Researcher: The target's only tryptophan sits on a helix at the site we are discussing, close to acidic residues and to a loop rich in proline. The target is the ribonuclease P protein component from Phycisphaerae.

Target sequence: MRVRNAPGFRAAYDAGVSVRTGPLVVYACPAPPGVVDGPRLGLSVPRRVGNAVRRNRVKRRLREAFRLERPDLPRGYDLVVNVRPHVPLTVPEYRQRLMRAAETLDQRWTKRLRAREPDEPSEPDGRPGR

The starting binder, a nanobody, is the first current lead.

Starting sequence: QVQLQESGGGLVQAGGSLTLSCAVSGLRFSVKIMGWFRQAPGKEREFVAAINVIGGSTYYTDSVKGRFTISRDNAKNTVFLQMNSLKPEDTAVYYCAASNSFRYPNVYSEGAYNYWGQGTQVTVSS

The predicted pose of the binder on its target:
Amino acid sequence: MRVRNAPGFRAAYDAGVSVRTGPLVVYACPAPPGVVDGPRLGLSVPRRVGNAVRRNRVKRRLREAFRLERPDLPRGYDLVVNVRPHVPLTVPEYRQRLMRAAETLDQRWTKRLRAREPDEPSEPDGRPGR
Amino acid sequence: QVQLQESGGGLVQAGGSLTLSCAVSGLRFSVKIMGWFRQAPGKEREFVAAINVIGGSTYYTDSVKGRFTISRDNAKNTVFLQMNSLKPEDTAVYYCAASNSFRYPNVYSEGAYNYWGQGTQVTVSS
């Protein structure tokens, strides 16, 4: 699952909800309305990270790390990862950093939910509201 | 490997009370909503109650309002359903459900929940 839409990345960046964990800056983007199971991943691996071989290695390892952790990640948002220059990490190290960022983002979004009650419930028969 | 374990079901006389509990284990992320659904023989599973475990807001289906109370133990990922003034029509398998999602449009819908227990039988005799 990947976030491919530039507006989705822009929305997360503009919302200012991000966490830095080592070489990764991770943003949480609210998923579009409707039902989308699990988060998707967007990657930004700029040229300053390294040559094409290094960048492709980073992308591949981050995608694998995300795939392995996705079943346990909270739903209702997508992750966008901006990568800073670094020597490529192993898949287990990327997994650890992604999950640490996700835990922090979960705490911040949980605080936002506490400040706002869930939206008005709707009945399963399609009647909106209470 | 999040797991939900219901307990407290059983046989009770009409007018009686029963407390169900649901323990959540294997969590890495906050559960935001917990709920109870029930399924009587030959019927579709239906919503009973839910609680926003962050803010404490509670939600009930009309037929249980005033009789059932959902609550939580903040220190232990555990939710309770206190069922008072039980009626034979409350007889069902009761399922605990949980959501770790940041946003849900409808706590009454099964689709809002990503973890489910195996269910516990509640039988109310006349």
């Amino acid at each position: 699952m990947r976030v491919r839409n530039a507006p989705g990345f822009r929305a997360a960046y503009d919302a200012g909800v991000s966490v830095r964990t080592g070489p990764l800056v991770v943003y949480a983007c609210p998923a579009p309305p409707g039902v989308v199971d699990g988060p998707r991943l967007g990657l930004s691996v700029p040229r300053r990270v390294g040559n094409a071989v290094r960048r492709n290695r980073v992308k591949r390892r981050l995608r694998e790390a995300f795939r392995l952790e996705r079943p346990d990640l909270p739903r209702g948002y997508d992750l966008v990862v901006n990568v800073r220059p670094h020597v490529p990490l192993t898949v287990p190290e990327y997994r650890q950093r992604l999950m640490r960022a996700a835990e922090t983002l979960d705490q911040r979004w949980t605080k936002r939910l506490r400040a706002r009650e869930p939206d008005e419930p709707s009945e399963p028969d399609g009647r909106p509201g209470r | 490997q999040v797991q939900l374990q219901e307990s407290g079901g059983g046989l009770v006389q009409a007018g009686g009370s029963l407390t169900l509990s649901c323990a959540v284990s294997g969590l890495r992320f906050s559960v935001k909503i917990m709920g109870w659904f029930r399924q009587a023989p030959g019927k579709e599973r239906e919503f009973v109650a839910a609680i926003n475990v962050i803010g404490g807001s509670t939600y009930y289906t009309d037929s249980v309002k005033g009789r059932f109370t959902i609550s939580r133990d903040n220190a232990k990922n555990t939710v309770f359903l206190q069922m008072n003034s039980l009626k034979p029509e409350d007889t069902a398998v009761y399922y605990c459900a949980a959501s770790n999602s940041f946003r849900y449009p409808n706590v009454y819908s099964e689709g809002a929940y990503n973890y489910w227990g195996q269910g516990t039988q509640v039988t109310v005799s006349s």

Residue numbers simply count along each chain. What does the binder meet there?

Modeller: That tryptophan is W109. In the starting model, F102 in the binder's CDR3 lies against it, along with the target's Y77 and D106. CDR1 faces the helices: R28 pairs with E69, K32 pairs with D106, and F29 nestles among L73, P74, M99, A102, E103 and D106. CDR3 also follows the target loop around R75. Every structure and every verdict here comes from computation; no affinity has been measured.

Researcher: Take F102->V with R103->Y, both in CDR3. How does this variant fare against the current lead?

Modeller: It is predicted to fare about equally, so the lead stays. V102 keeps the backbone-to-backbone hydrogen bond with target R75 and still touches Y77, but trades D106 and W109 for G76 and L113. R103 had only slight contact with the target; Y103 rests on P33. The pose shifts, and binder N100 gains a hydrogen bond to R75's backbone. These gains may offset the lost aromatic contact.

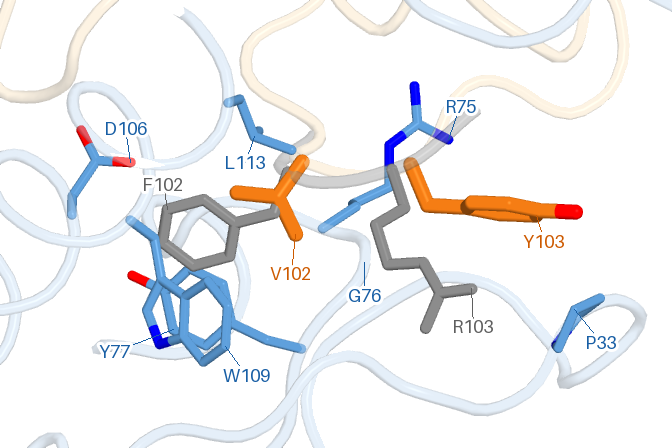
Binder mutations F102->V and R103->Y, with the old side chains gray, the new ones orange and target residues P33, R75, G76, Y77, D106, W109 and L113 blue. The close-ups each come from a single predicted structure, whose polar contacts are dashed; the description keeps to bonds found in a majority of the models.

Researcher: Next, R28->E and S30->H in CDR1. Does this variant weaken or strengthen the predicted association?

Modeller: It weakens it greatly, by prediction, and the lead is unchanged. R28 forms a salt bridge with target E69 and lies over M99 and E103, while S30 hydrogen-bonds to D106 through both backbone and side chain. The model finds no reliable placement for the variant. An acid at 28 would probably face repulsion from E69 and E103, though the pair doesn't show how much H30 contributes.

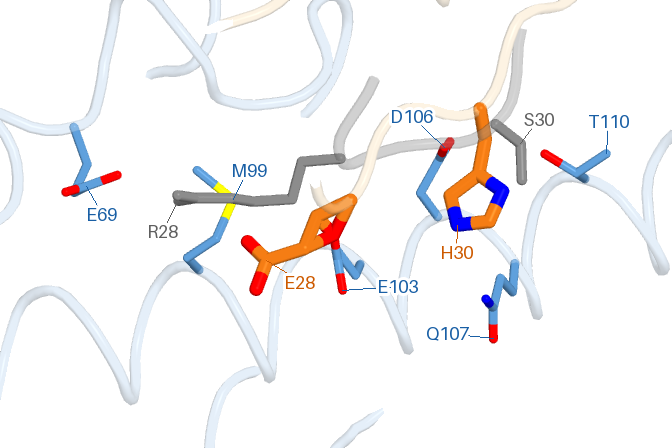
Binder mutations R28->E and S30->H beside target residues E69, M99, E103, D106, Q107 and T110.

Researcher: What is the impact of R28->F alone on predicted binding strength?

Modeller: Predicted binding strength decreases, and the lead stays. The salt bridge with target E69 has no replacement, since phenylalanine carries no charge. The variant's pose is too uncertain to say what F28 touches, but the missing positive charge is a likely reason.

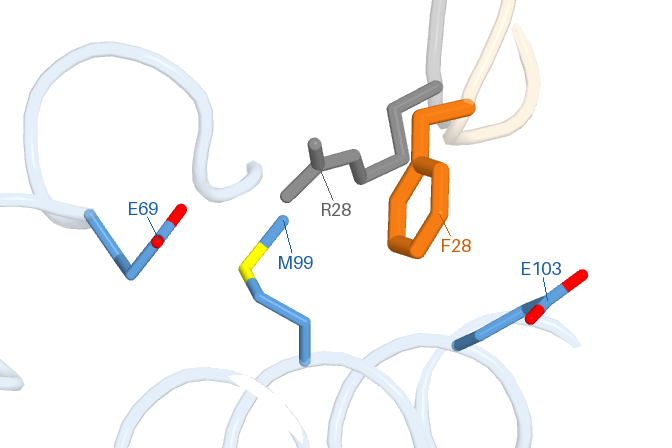
Binder mutation R28->F beside target residues E69, M99 and E103.

Researcher: And R28->T together with F29->M?

Modeller: This variant is predicted to fare far worse than the current lead, which remains in place. R28 supplies the charge facing E69, and F29 fills the pocket-like cluster from L73 and P74 to M99, A102, E103 and D106. No dependable pose emerges with T28 and M29. Losing the charge probably hurts, but the separate cost of M29 can't be read from this pair.

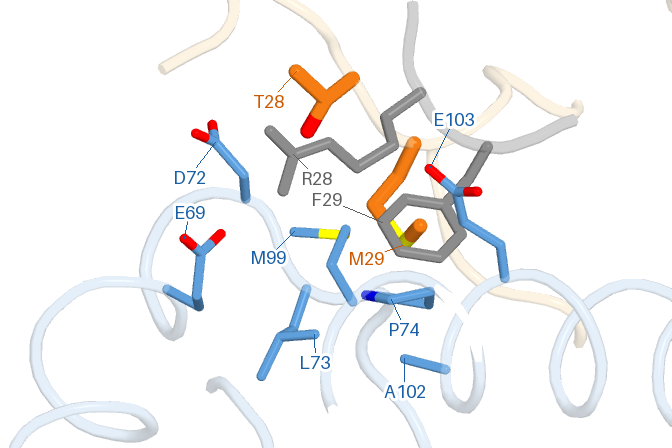
Binder mutations R28->T and F29->M beside target residues E69, D72, L73, P74, M99, A102 and E103.

Researcher: N106->R puts a positive charge in CDR3. Does it weaken or strengthen the association?

Modeller: It is predicted to do neither, so the lead stands. N106 has no lasting contact with the target, and R106 only grazes D125. Elsewhere, the backbone of binder G111 gains a hydrogen bond to R75. The charges at 106 and D125 are opposite, but so slight a contact probably adds little.

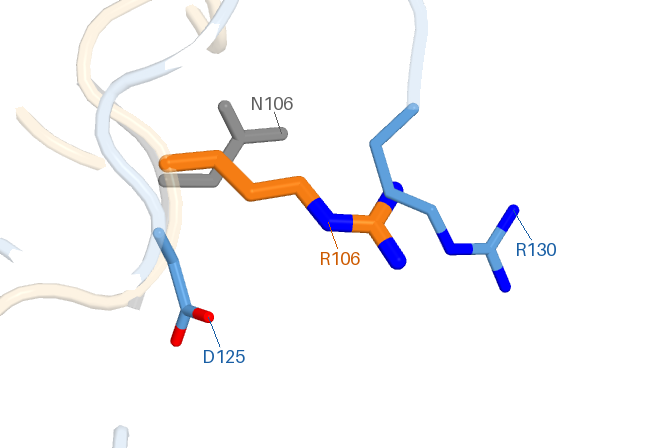
Binder mutation N106->R near target residues D125 and R130, with the old binder laid onto the new pose.

Researcher: Back to CDR1: what does R28->I do to predicted binding strength?

Modeller: It decreases, and the lead is kept. I28 still touches target M99 but loses the salt bridge with E69 and the contact with E103. The pose shifts, and G111 gains a backbone hydrogen bond to R75, evidently without making up the difference. Isoleucine can suit M99, but it can't answer the acids' charge.

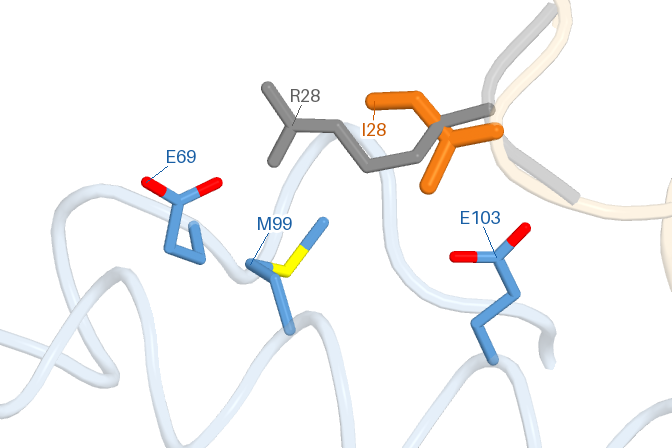
Binder mutation R28->I beside target residues E69, M99 and E103.

Researcher: Y108->W enlarges an aromatic side chain in CDR3. How does it fare?

Modeller: About equally with the current lead, according to the prediction, so nothing is carried forward. Y108 has no steady partner, whereas W108 reaches P124, G126, R127 and P128 in the target's tail and hydrogen-bonds to G126's backbone. Binder F47 also meets P128, and T61 hydrogen-bonds to G129's backbone. The contacts don't explain why so many additions bring no predicted gain.

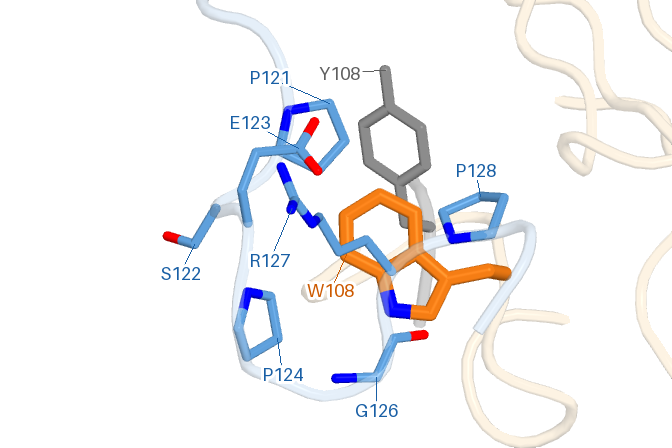
Binder mutation Y108->W beside target residues P121, S122, E123, P124, G126, R127 and P128.

Researcher: F102->R changes the residue beside W109. Does it weaken or strengthen the association?

Modeller: It is predicted to weaken it, and the lead stays. F102 offers its ring to target Y77 and W109, touches D106, and shares a backbone hydrogen bond with R75. With R102, the model can't place the interface confidently. A charged side chain probably suits this partly aromatic surface less well than an apolar one.

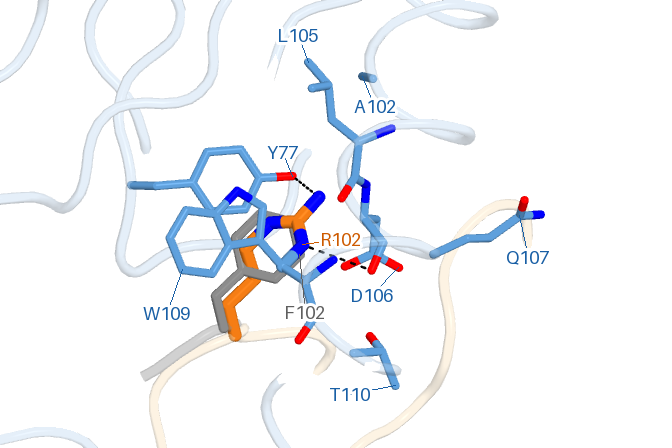
Binder mutation F102->R beside target residues Y77, A102, L105, D106, Q107, W109 and T110.

Researcher: N100->I, also in CDR3, swaps a polar side chain for an apolar one. What is its impact?

Modeller: Predicted binding strength increases, and this variant becomes the current lead. Both N100 and I100 lie against target P74, so the partner is the same but the chemistry differs: an apolar side chain probably suits proline better. The pose also shifts, bringing binder P105 against V36.

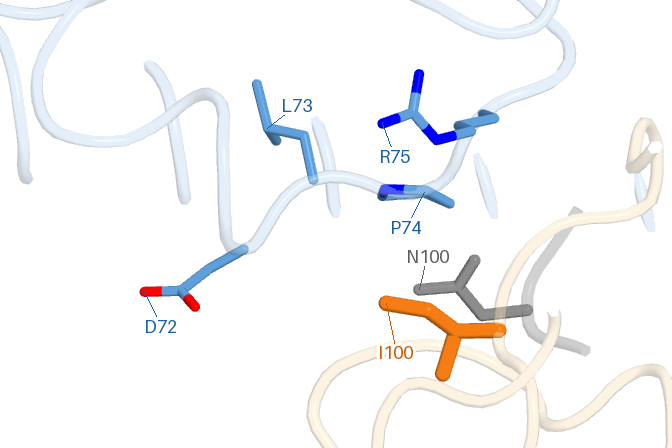
Binder mutation N100->I beside target residues D72, L73, P74 and R75.

Researcher: With I100 in place, how does F29->Q fare?

Modeller: Far worse than the current lead, by prediction, so Q29 is dropped. F29 sits among target L73, P74, M99, A102, E103 and D106. The variant yields no trustworthy pose, so Q29's own contacts are unknown. Replacing a large aromatic ring with a polar amide probably leaves the apolar part of this cluster poorly filled.

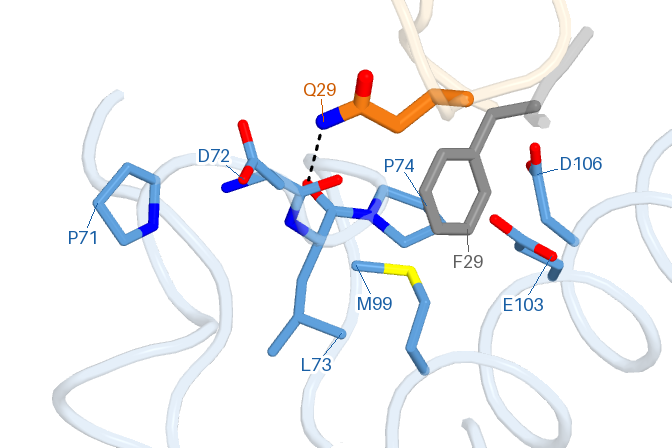
Binder mutation F29->Q beside target residues P71, D72, L73, P74, M99, E103 and D106.

Researcher: S101->K faces the R75 loop. Does it weaken or strengthen the association?

Modeller: It is predicted to weaken it, and the lead holds. S101's side chain hydrogen-bonds to R75's backbone and rests against that residue. K101 still touches R75 but loses the hydrogen bond and brings one positive charge near another, a likely penalty. The pose shifts too, and P105 loses V36.

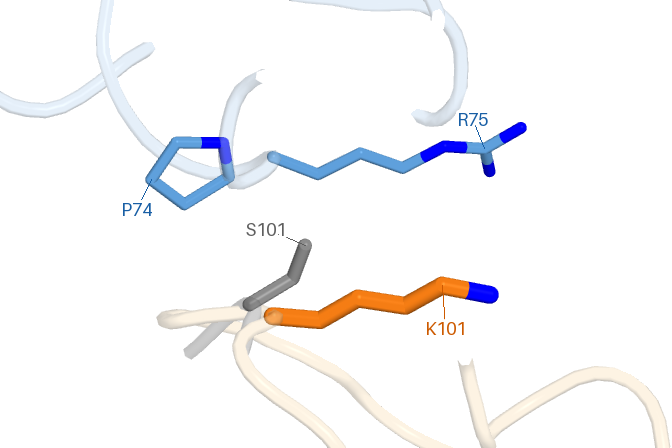
Binder mutation S101->K beside target residues P74 and R75.

Researcher: What is the impact of R28->S combined with I100->F?

Modeller: Predicted binding strength decreases sharply, leaving the lead unchanged. In this lead, R28 forms its salt bridge with target E103 and also covers M99, while I100 touches P74. No convincing pose is found for the variant. Serine can't replace arginine's charge, which probably matters, but F100 can't be judged on its own here.

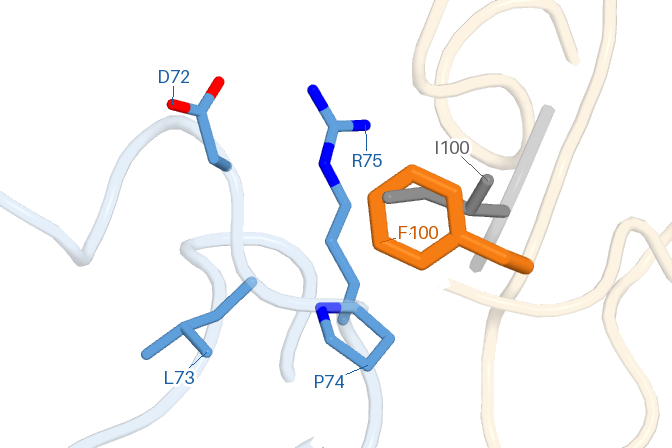
Binder mutation I100->F beside target residues D72, L73, P74 and R75.

Researcher: And R28->N with Y104->N?

Modeller: The variant is predicted to fare far worse than the current lead, which stays. R28 again gives up its salt bridge with E103 and its contact with M99. Y104 has only faint contact with target V36 and P124. The new pose is unreliable, so the two effects can't be separated, although the lost charge at 28 is the plainer suspect.

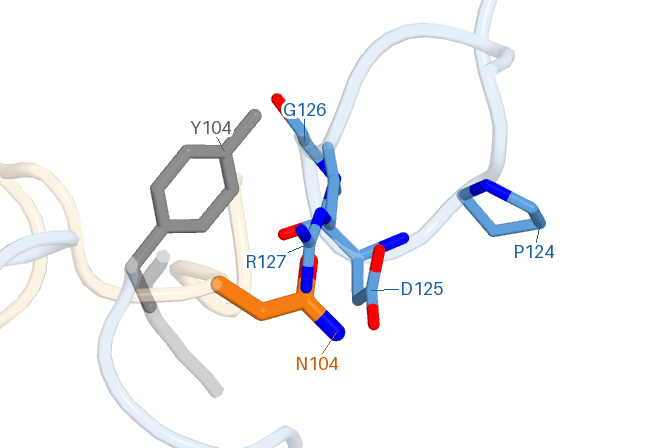
Binder mutation Y104->N near target residues P124, D125, G126 and R127, with the variant laid onto the earlier design's pose.

Researcher: S101->N keeps position 101 polar and uncharged. Weaker or stronger?

Modeller: Stronger, by prediction, and N101 joins I100 in the current lead. Like S101, N101 hydrogen-bonds through its side chain to R75's backbone and rests against R75. The pose shifts, and F102 loses G76. Since the listed contacts at 101 are the same, they don't explain the gain; they show only that N101 preserves them.

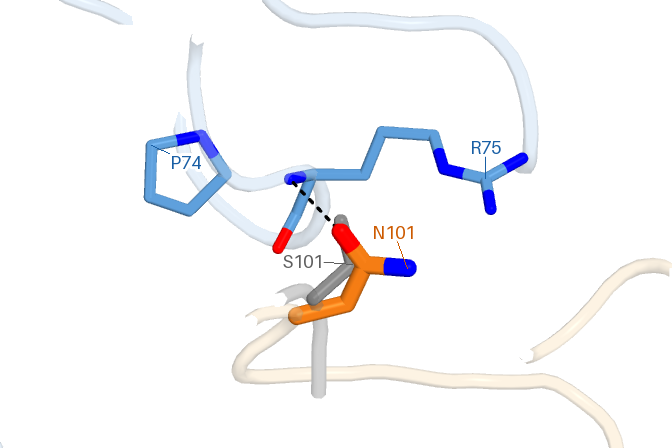
Binder mutation S101->N beside target residues P74 and R75.

Researcher: What do S30->W and P105->D do together?

Modeller: Predicted binding strength decreases, so neither is kept. S30 hydrogen-bonds to target D106 through backbone and side chain and touches T110. W30 keeps the backbone bond, loses the side-chain one, and covers Q107 and T110. D105 still meets V36, as P105 does, while R103 loses G76. An acid against apolar V36 may be unfavorable, but the pair doesn't reveal which mutation costs more.

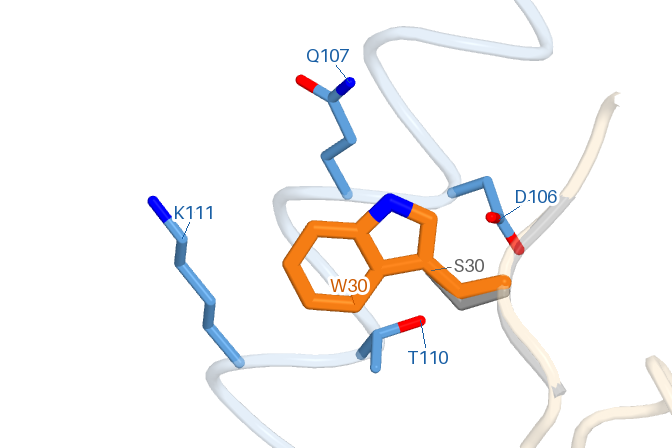
Binder mutation S30->W beside target residues D106, Q107, T110 and K111.

Researcher: How does Y113->Q, late in CDR3, fare?

Modeller: About equally with the current lead, as predicted, and the lead stays. Neither Y113 nor Q113 has a steady target contact. R103 loses G76, with no evident effect on the outcome. A position this far from the target probably has little direct influence.

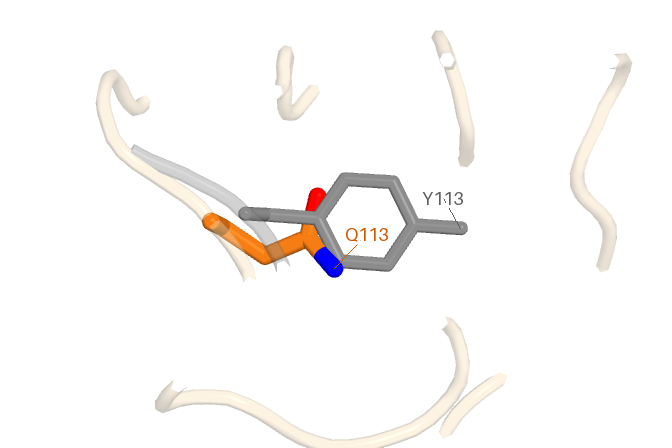
Binder mutation Y113->Q, with no target residue close enough to be drawn.

Researcher: S30->I comes with P105->S. Does this variant weaken or strengthen the association?

Modeller: It is predicted to strengthen it, and it becomes the current lead. I30 keeps the backbone hydrogen bond to D106, gives up the side-chain one, and lies against Q107 and T110. S105 lets go of V36. F102 gains P30 and G76 but loses D106; I54 loses L113, and R103 loses G76. I30's added apolar contact may help, but the pair gives neither mutation sole credit.

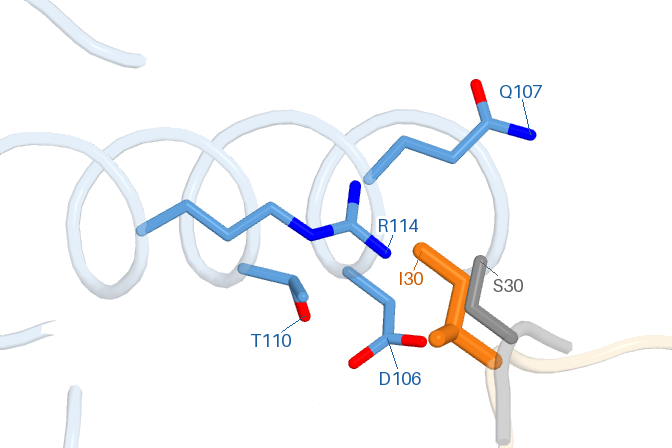
Binder mutation S30->I beside target residues D106, Q107, T110 and R114.

Researcher: So which design finishes as the overall best?

Modeller: This last one, carrying S30->I, N100->I, S101->N and P105->S. It is predicted to bind far better than the starting design, and its modelled interface is confident.

Final sequence: QVQLQESGGGLVQAGGSLTLSCAVSGLRFIVKIMGWFRQAPGKEREFVAAINVIGGSTYYTDSVKGRFTISRDNAKNTVFLQMNSLKPEDTAVYYCAASINFRYSNVYSEGAYNYWGQGTQVTVSS

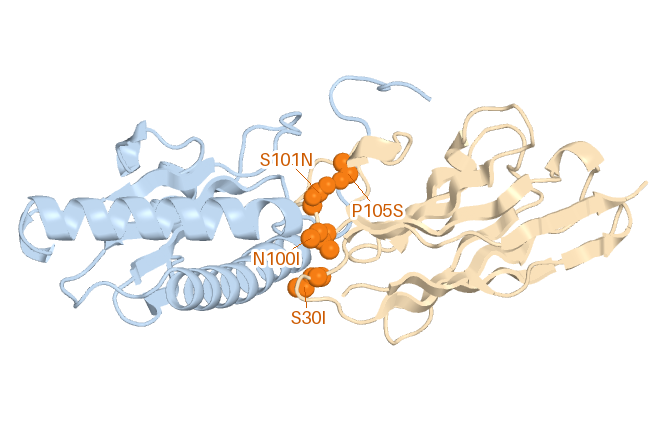
The whole final complex, with the target pale blue, the binder pale orange and the side chains that differ from the start shown as orange spheres.

Researcher: What does this target want from a binder?

Modeller: The predictions favor a positive charge at 28, facing E69 and E103. F28 and I28 each fall short alone, and every pair that replaces R28 falls far short. At 29 they favor a large aromatic side chain: Q29 alone is far worse, while M29 is tested only alongside a change at 28. K32 pairs with D106 in the final model, but no variant tests it.

At 30, I looks compatible with the helix around Q107 and T110, though H, W and I all arrive with partners. At 100, apolar I is favored over N against P74; F remains unresolved. At 101, a polar, uncharged side chain that bonds to R75's backbone is favored, N over S, and a positive charge is best avoided.

At 102, keep an apolar residue near Y77 and W109. F serves in the final design, V holds level when paired with Y103, and R is worse. Position 105 stays open, because D and S are tested only in pairs. Changes at 106, 108 and 113 make little predicted difference, and the many new contacts of W108 are a reminder that more contact need not mean stronger predicted binding.